# Designing a minibinder for an archaeal MPN domain

Our target is an MPN domain-containing protein from a Nitrososphaeria archaeon.

Target sequence: MTILFSRVDLNKIIEHCWAEYPYEACGILAGLIRGEEKTVTRIYSTRNTLRSATRYQVDPEEQVRVFEEIEESRLDLIGFYHSHPSFTAQPSGIDEKHAYYPEQSYVIISLMGGEAEVRSYVWRDRFLEEAVQVVE

Starting binder: DMVGQPGLMMRAFLRLARSLRRIAERFVRTGERRAELRFEFGDRVFTFDIEYDPRSGRFRVELETNDPRVSAPEAAAQIAQLLGAWARRQ

Backbone model:
Amino acid sequence: MTILFSRVDLNKIIEHCWAEYPYEACGILAGLIRGEEKTVTRIYSTRNTLRSATRYQVDPEEQVRVFEEIEESRLDLIGFYHSHPSFTAQPSGIDEKHAYYPEQSYVIISLMGGEAEVRSYVWRDRFLEEAVQVVE
Amino acid sequence: DMVGQPGLMMRAFLRLARSLRRIAERFVRTGERRAELRFEFGDRVFTFDIEYDPRSGRFRVELETNDPRVSAPEAAAQIAQLLGAWARRQ
């Protein structure tokens, strides 16, 4: 299980996470799925309706619009990202409640310690860590 | 296997969203106040009871589902807000 980002896209995600600090940022990832390899080719920074440092909720109206765009572009929904402004890049019990979509990636960006740490997970009755790779 | 494929969940979500949008638009145009929507995805069933108050422009939603991963009150509240947003647009 591997998720691949371009350097440019990963930098945009991290920039969005810092711009929302100290609140959780969230967004949607689209691209191409080939077997166990997921390639992110498009990112969508979405509004967190909760304005919270420890929880997030993607704006439902925005989620509908983004999913429509992904479908029209013939891309695959790869998953979601959110930030932990003051916590490690490990999923919490609250994050478990968001893991509704089986086989989707849940990418967590920790800003704890002043440097971004990126990890990815897939939900299969528990969070299983997925390798993150950056392609230039 | 229809459930578990990545694109099927997104397409199911969009199908539900389109049905809900049509209900909101119909209620605004006709003054209809209540509908029930049954939505199925795999072995999961979602039954929405949707009430609309044309004077306030607000929706109330109750959700019953056999999906153990869904908080029915939280999902219902989000659906009600989404319906309200669509109704305000027309």
């Amino acid at each position: 299980m591997t998720i691949l980002f371009s350097r440019v896209d990963l930098n945009k995600i991290i920039e969005h996470c810092w711009a929302e600090y100290p609140y959780e940022a969230c967004g949607i990832l689209a691209g191409l799925i080939r077997g166990e390899e997921k390639t992110v080719t498009r990112i969508y920074s979405t509004r967190n309706t909760l304005r919270s440092a420890t929880r997030y909720q993607v704006d439902p109206e925005e989620q509908v619009r983004v999913f429509e765009e992904i479908e029209e572009s013939r891309l695959d929904l790869i998953g979601f990202y959110h930030s932990h402004p003051s916590f490690t890049a490990q999923p919490s019990g609250i994050d478990e409640k968001h893991a509704y979509y089986p086989e989707q990636s849940y990418v967590i960006i920790s800003l704890m310690g002043g440097e971004a740490e990126v990890r990815s997970y897939v939900w299969r009755d528990r969070f299983l860590e997925e390798a993150v790779q950056v392609v230039e | 296997d229809m459930v578990g494929q990545p694109g099927l969940m997104m397409r199911a979500f969009l199908r539900l969203a389109r049905s809900l949008r049509r209900i909101a638009e119909r209620f605004v145009r006709t003054g209809e106040r209540r509908a029930e929507l049954r939505f199925e995805f795999g072995d999961r069933v979602f039954t929405f009871d949707i009430e609309y108050d044309p004077r306030s422009g607000r929706f109330r939603v109750e959700l019953e589902t056999n999906d153990p991963r869904v908080s029915a009150p939280e999902a219902a509240a989000q659906i009600a807000q989404l319906l309200g947003a669509w109704a305000r647009r027309q």

Every complex we discuss is a computed model, and every binding outcome is a prediction drawn from those models rather than a measurement.

## The first helix and the loop beside target Tyr100

We begin with Pro6Met, Met10Trp, Phe46Ile and Leu82Asp. The binder's Met10, on its first helix, nestles against target Phe67, Ile70, Glu71 and Leu77, while Leu82, on its second, rests on target Pro60 and Glu61. The other two only graze the surface.

This candidate ranks far worse than our baseline, the starting design. Trp10 keeps the old partners and adds target Tyr101, but the binder shifts and Asp82 holds no lasting contact. Extra bulk, or an acid near target Glu61, could be responsible.

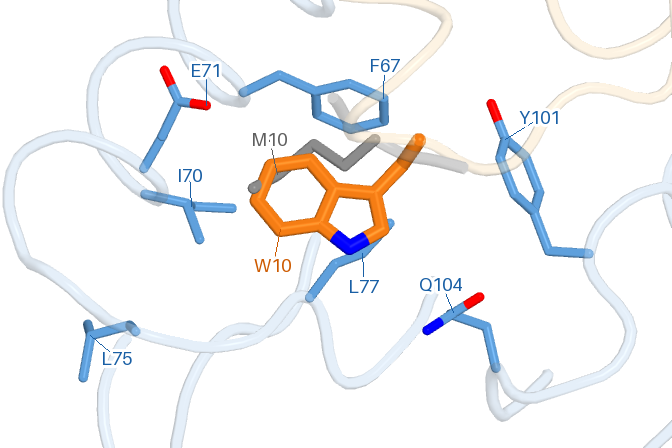
Met10Trp near target Phe67, Leu77 and Tyr101, with the old side chain gray, the new one orange and target residues blue. The close-ups each come from a single predicted structure, whose polar contacts are dashed; the text goes by what most predictions agree on, which may be fewer bonds.

Now take Leu14Tyr alone. This first-helix leucine lies against Phe67, Glu68 and Glu71 on a target helix. The replacement is predicted to be very damaging, and the binder can no longer be placed reliably. Perhaps a space that suits leucine cannot hold a long, rigid ring.

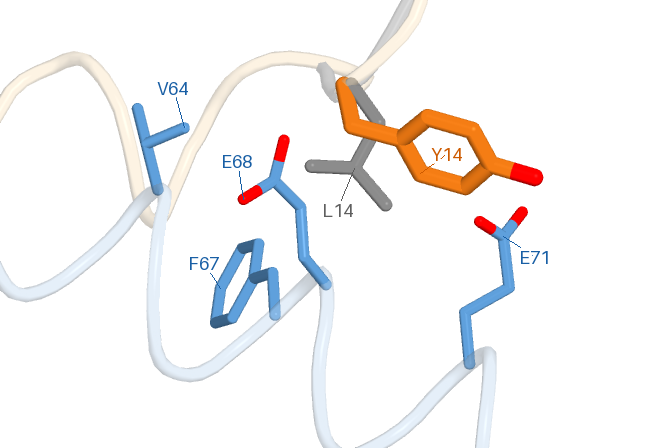
Leu14Tyr, overlaid on the baseline pose, beside target Phe67, Glu68 and Glu71.

What about Val70Glu, in a binder loop where valine leans on target Tyr100? It is predicted to be tolerated, ranking about level with the baseline, and is not kept. Glu70 only brushes that tyrosine, and binder Arg69 stops packing against it, so this particular packing seems dispensable.

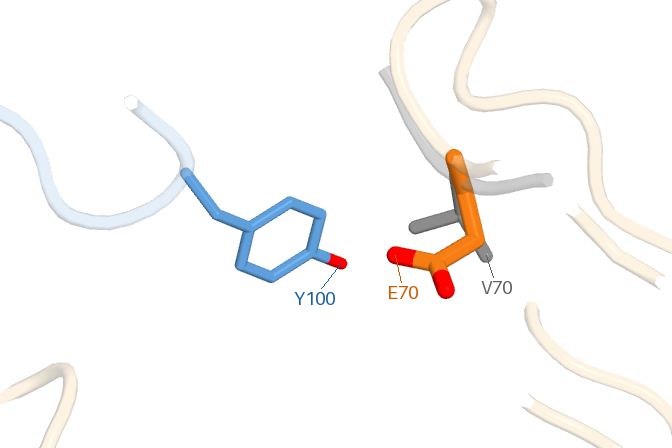
Val70Glu beside target Tyr100.

Next come Met10Ile, Arg11Gln, Leu14Lys and Phe46His. The binder's Met10 and Leu14 both cover target Phe67, while its Arg11 and Phe46 skim target Glu71 and Tyr100, respectively. The candidate scores far below the baseline, with no trustworthy placement. Branching at position 10 and charge at 14 may spoil the hydrophobic fit, though neither is tested alone.

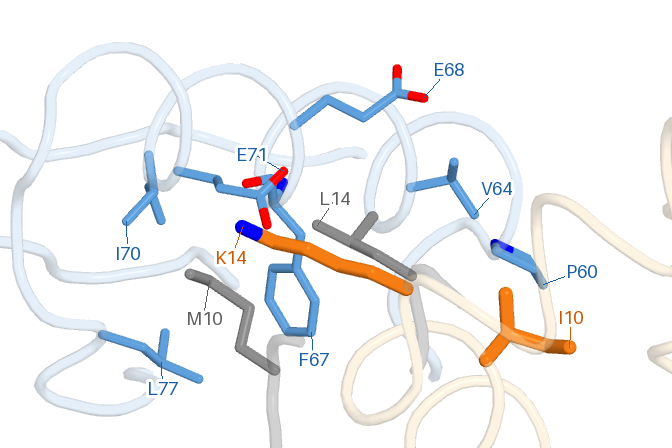
Leu14Lys and Met10Ile, overlaid on the baseline pose, near target Phe67, Glu71 and Leu77.

Consider Leu14Trp, Arg69Leu, Leu82Ser and Ala85Ser. We have met both leucines, and Ala85 just reaches target Glu61. Binder Arg69, in the loop, hydrogen-bonds to the backbone of target Glu96 and Ala99 and lies against target Tyr100 and Trp123.

This is a much poorer predicted binder, and its position on the target is uncertain. Another large ring at 14 is one suspect. So is Leu69, whose side chain cannot donate hydrogen bonds.

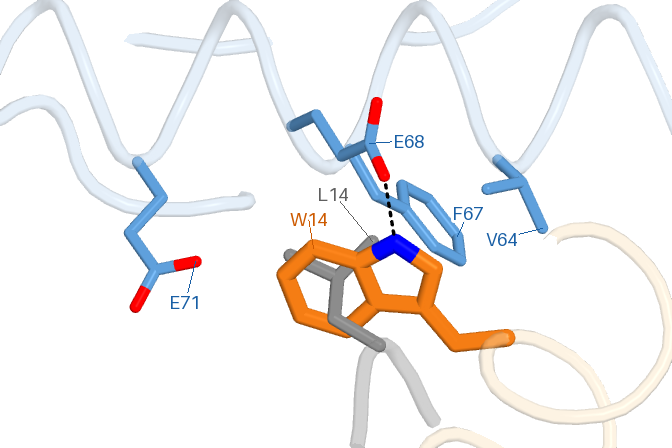
Leu14Trp near target Val64, Phe67, Glu68 and Glu71.

## Along the target helix, from Val64 to Glu71

Ala17Trp replaces a small first-helix residue that sits against target Val64. It is predicted to be very harmful. The tryptophan touches both Val64 and Phe67 of the target, but the binder adopts a different pose. Alanine probably lets the helices approach more closely than a bulky ring allows.

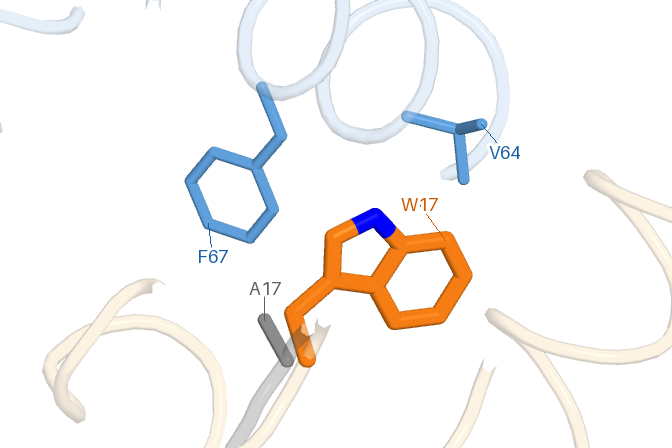
Ala17Trp at target Val64 and Phe67, with the old binder overlaid on the new pose.

One residue along, we have Arg18Leu, where the arginine forms a salt bridge with target Glu71. The candidate ranks worse. Leu18 finds no stable partner, and binder Leu14 loses touch with that glutamate. Binder Arg11 takes up the salt bridge, but apparently does not make up the difference.

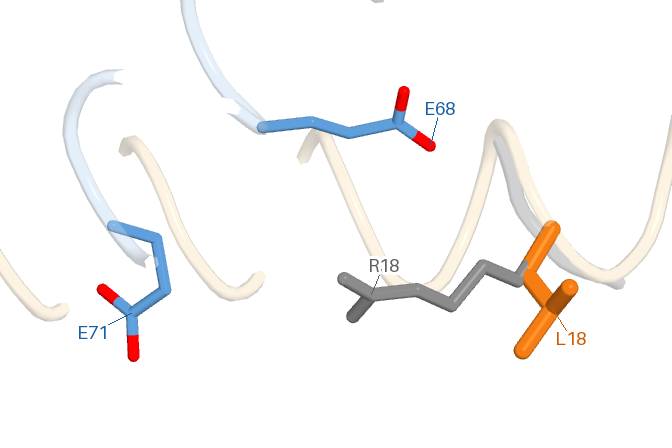
Arg18Leu near target Glu68 and Glu71.

Now we combine Arg11Ser, Phe13Val, Ala17Met and Leu82His. Binder Phe13, on the first helix, spreads across target Gln63, Val64 and Phe67. The others involve the light touch on target Glu71 and the packing on target Val64, Pro60 and Glu61.

The result scores below the baseline. Val13 reaches only target Phe67, Met17 stays on target Val64, and His82 scarcely meets the surface. Binder Gln78 also loses its hydrogen bond to target Gln57. Thinner packing from both helices is a plausible cause.

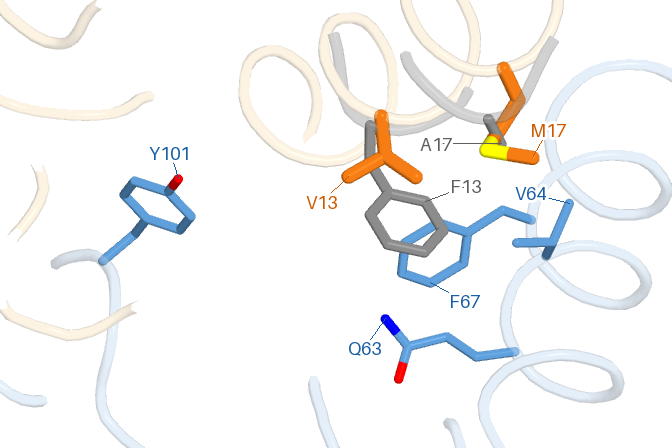
Phe13Val and Ala17Met near target Gln63, Val64 and Phe67.

Our next candidate carries Met10Asn, Phe46His, Arg69Asp and Trp86Phe. Recall that binder Met10 covers the patch around target Phe67, and Arg69 bonds to the target backbone. Binder Phe46 grazes target Tyr100, as Trp86 does target Glu61 and Val64.

Together they are predicted to be highly damaging, and no dependable pose emerges. Asparagine is probably a poor match for a greasy patch, and aspartate cannot donate to backbone carbonyls as arginine can.

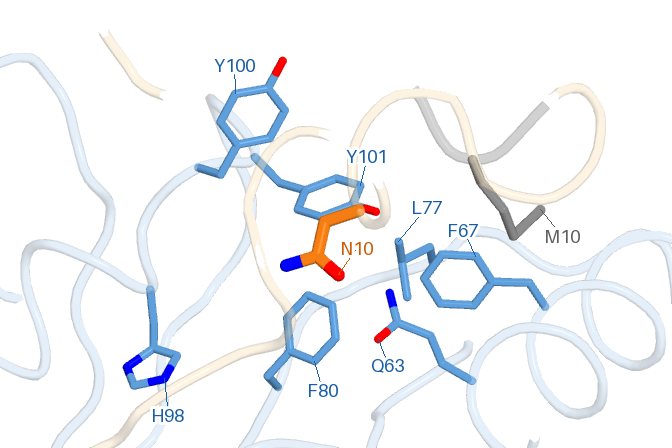
Met10Asn, overlaid on the baseline pose, with target Phe67, Leu77 and Tyr101.

## The binder's N-terminus and the adjoining helix

Asp1Ser changes the very tip of the binder, which has no regular contact with the target. It is predicted to be helpful and becomes our new baseline. Ser1 has no steady partner either, although binder Leu82 now also reaches target Val64. The contacts do not really explain this gain.

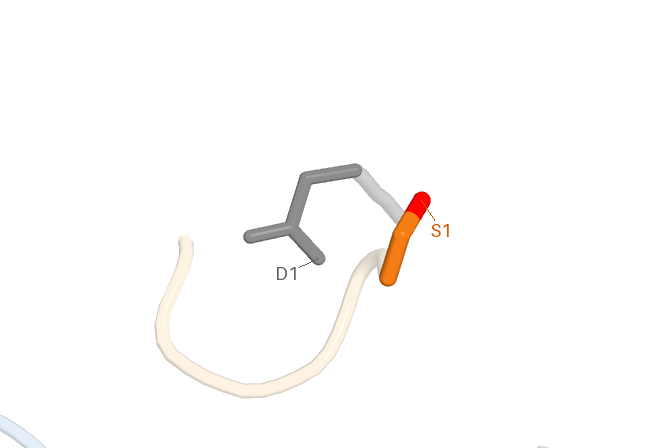
Asp1Ser, with no target residue near enough to draw.

On that background we try Gly4Ser, Arg11Ser, Leu14Glu and Phe46Leu. Binder Leu14 is seated against target Phe67, Glu68 and Glu71, while the others make only glancing contacts. This candidate ranks far worse. The binder docks differently, with Glu14 touching target Leu77 and hydrogen-bonding to its backbone. Repulsion from the two target glutamates may contribute, along with losing leucine's fit.

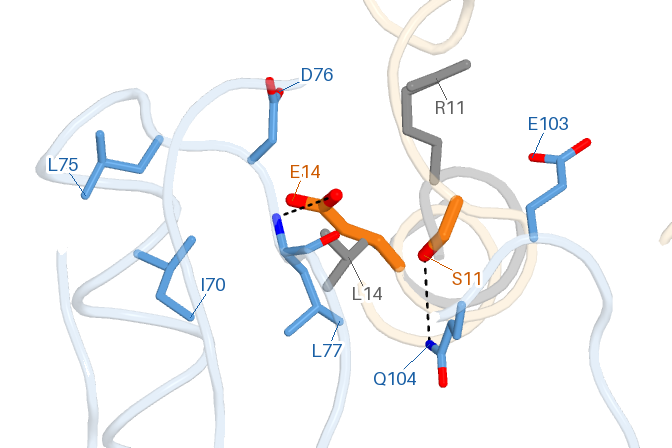
Leu14Glu and Arg11Ser near target Ile70 and Leu77, with the old binder overlaid on the new pose.

Then come Pro6Arg, Phe13Leu, Glu74Met and Gln81Lys. Binder Phe13 spans target Gln63, Val64 and Phe67, and Gln81 rests on target Pro60. Binder Pro6 and Glu74 brush target Ile33 and Arg55, respectively.

We get a poorer predicted binder. Arg6 gains a hydrogen bond to the backbone of target Ile33, but Leu13 trades its helical partners for target Tyr101, and binder positions 81, 82 and 86 lose packing. Once again, a smaller residue at 13 may cover the target helix less well.

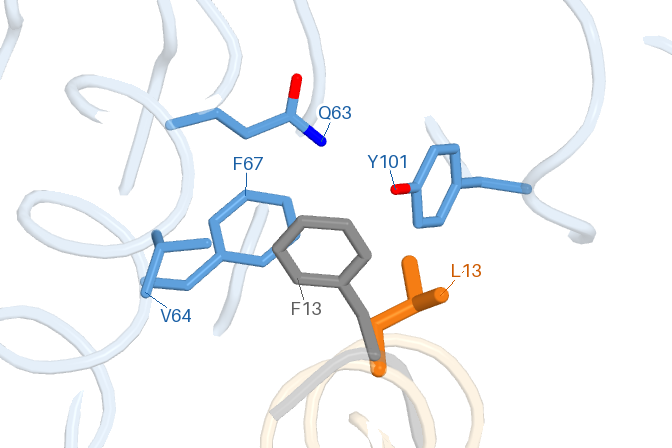
Phe13Leu among target Gln63, Val64, Phe67 and Tyr101.

## The second helix and target Pro60

Let us turn to Gln81Met alone, replacing the glutamine that lies on target Pro60. It scores far below the baseline. Met81 keeps that contact and adds target Gln57, but the pose shifts: binder Met9 leaves target Tyr100 and Tyr101, and Met10 leaves target Phe67, each finding other partners. The local gain seems to come at the first helix's expense.

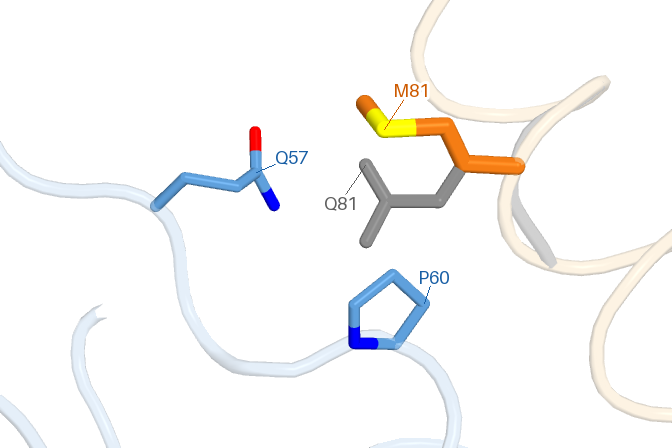
Gln81Met at target Gln57 and Pro60, with the old binder overlaid on the new pose.

Now take Arg69Asp, Ala77Asp, Gln78Phe and Leu82Val. Binder Gln78 hydrogen-bonds to target Gln57 and touches target Pro60, while Leu82 covers target Pro60, Glu61 and Val64. Arg69 holds the target backbone, and Ala77 has no regular partner.

The combination is predicted to be very harmful. Phe78 meets target Pro60 and Gln63, but the hydrogen bonds from positions 69 and 78 are gone, and Val82 no longer packs against target Glu61. Those missing polar links are a likely cost.

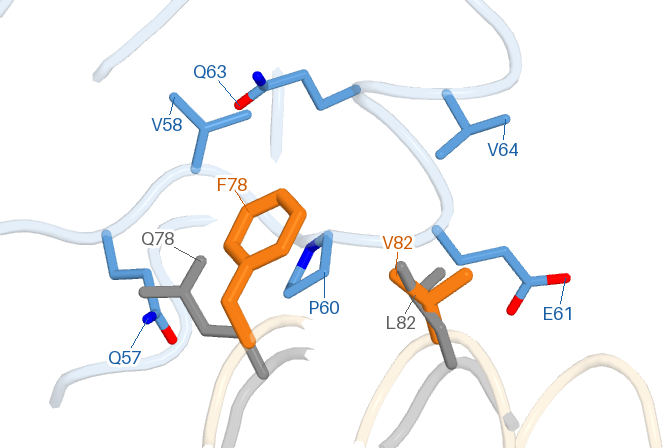
Leu82Val and Gln78Phe near target Gln57, Pro60, Gln63 and Val64.

Next we have Met2Pro, Ser71Asn, Gln78Tyr and Gln81Met. The first two sit in binder loops without lasting target contacts. Both glutamines lie against target Pro60, with Gln78 also bonded to target Gln57.

This candidate ranks better, and all four replacements enter the baseline. Tyr78 lies against target Gln57 and Pro60 and hydrogen-bonds to target Gln63 and the backbone of target Val58. Met81 touches target Thr49 and Pro60. Tyrosine plausibly suits this site, offering a ring for the proline and a hydroxyl for its polar neighbors. We cannot credit it alone, but notice that Gln81Met, so damaging by itself in the predictions, is accommodated in this company.

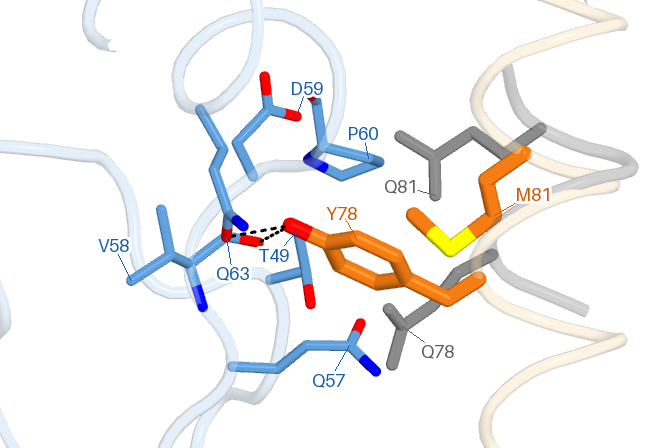
Gln78Tyr and Gln81Met near target Thr49, Val58, Pro60 and Gln63.

## The contacts around target Val64 and Ile33

From there we try Gly4Ala, Pro6Leu, Phe13Tyr and Trp86Phe. Binder Gly4 skims target Pro102 and Glu103, and Pro6 rests on target Ile33. Binder Phe13 and Trp86 share target Val64, with Phe13 also covering target Gln63 and Phe67.

This is a poorer predicted binder than the baseline. The pose shifts, Ala4 lands on target His98 and Tyr100, and binder Met9, Asp67 and Val70 stop packing against that tyrosine. Tyr13 also loses target Gln63. A rearranged N-terminus or the added hydroxyl might be the cause.

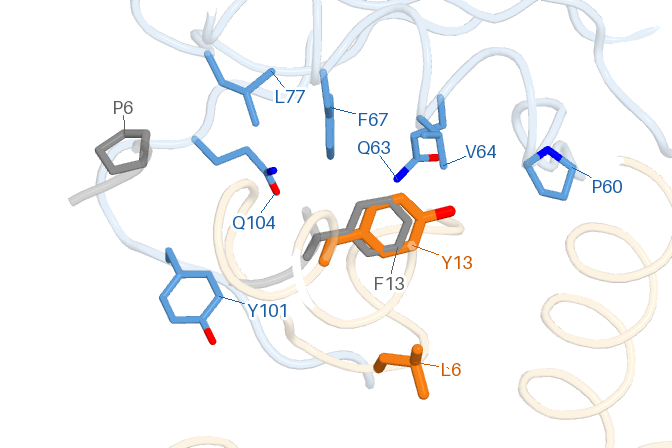
Phe13Tyr and Pro6Leu with target Gln63, Val64, Phe67 and Leu77.

## The whole interface

The best design overall carries Asp1Ser, Met2Pro, Ser71Asn, Gln78Tyr and Gln81Met. It ranks far better than the start, and its interface is predicted with confidence.

Final binder: SPVGQPGLMMRAFLRLARSLRRIAERFVRTGERRAELRFEFGDRVFTFDIEYDPRSGRFRVELETNDPRVNAPEAAAYIAMLLGAWARRQ

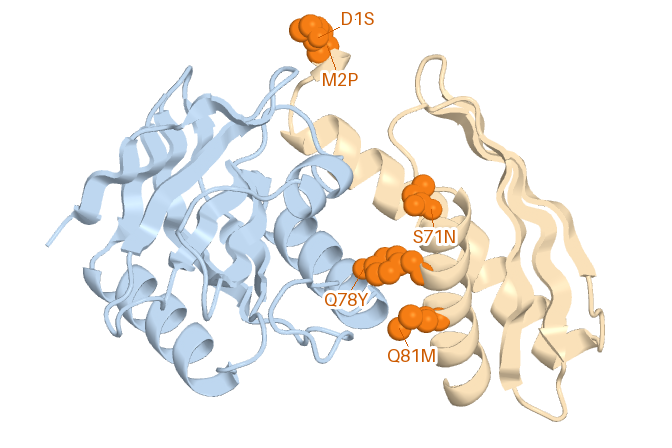
The final complex, with the target pale blue, the binder pale orange and side chains that differ from the start as orange spheres.

So what does this target want? Around its Val64 and Phe67, the predictions favor a closely fitted hydrophobic face: flexible Met10, aromatic Phe13, medium-sized Leu14 and small Ala17 on the binder. The evidence is cleanest at 14 and 17, where a single large ring is enough to disrupt the modeled complex. Arginines complement the nearby target glutamates, and the predictions prefer arginine to leucine at binder position 18, although its salt bridge is not among the final contacts.

Around target Tyr100, the models favor keeping binder Met9 and Asp67 in contact and a hydrogen-bond donor at 69, though none is tested alone. Position 70 is more forgiving. Around target Pro60, they favor binder Tyr78 together with Met81, backed by hydrophobic Leu82.

They argue against polar or charged residues in the hydrophobic face, against shrinking binder Phe13, and against any extra local contact that pulls the rest of the binder out of place.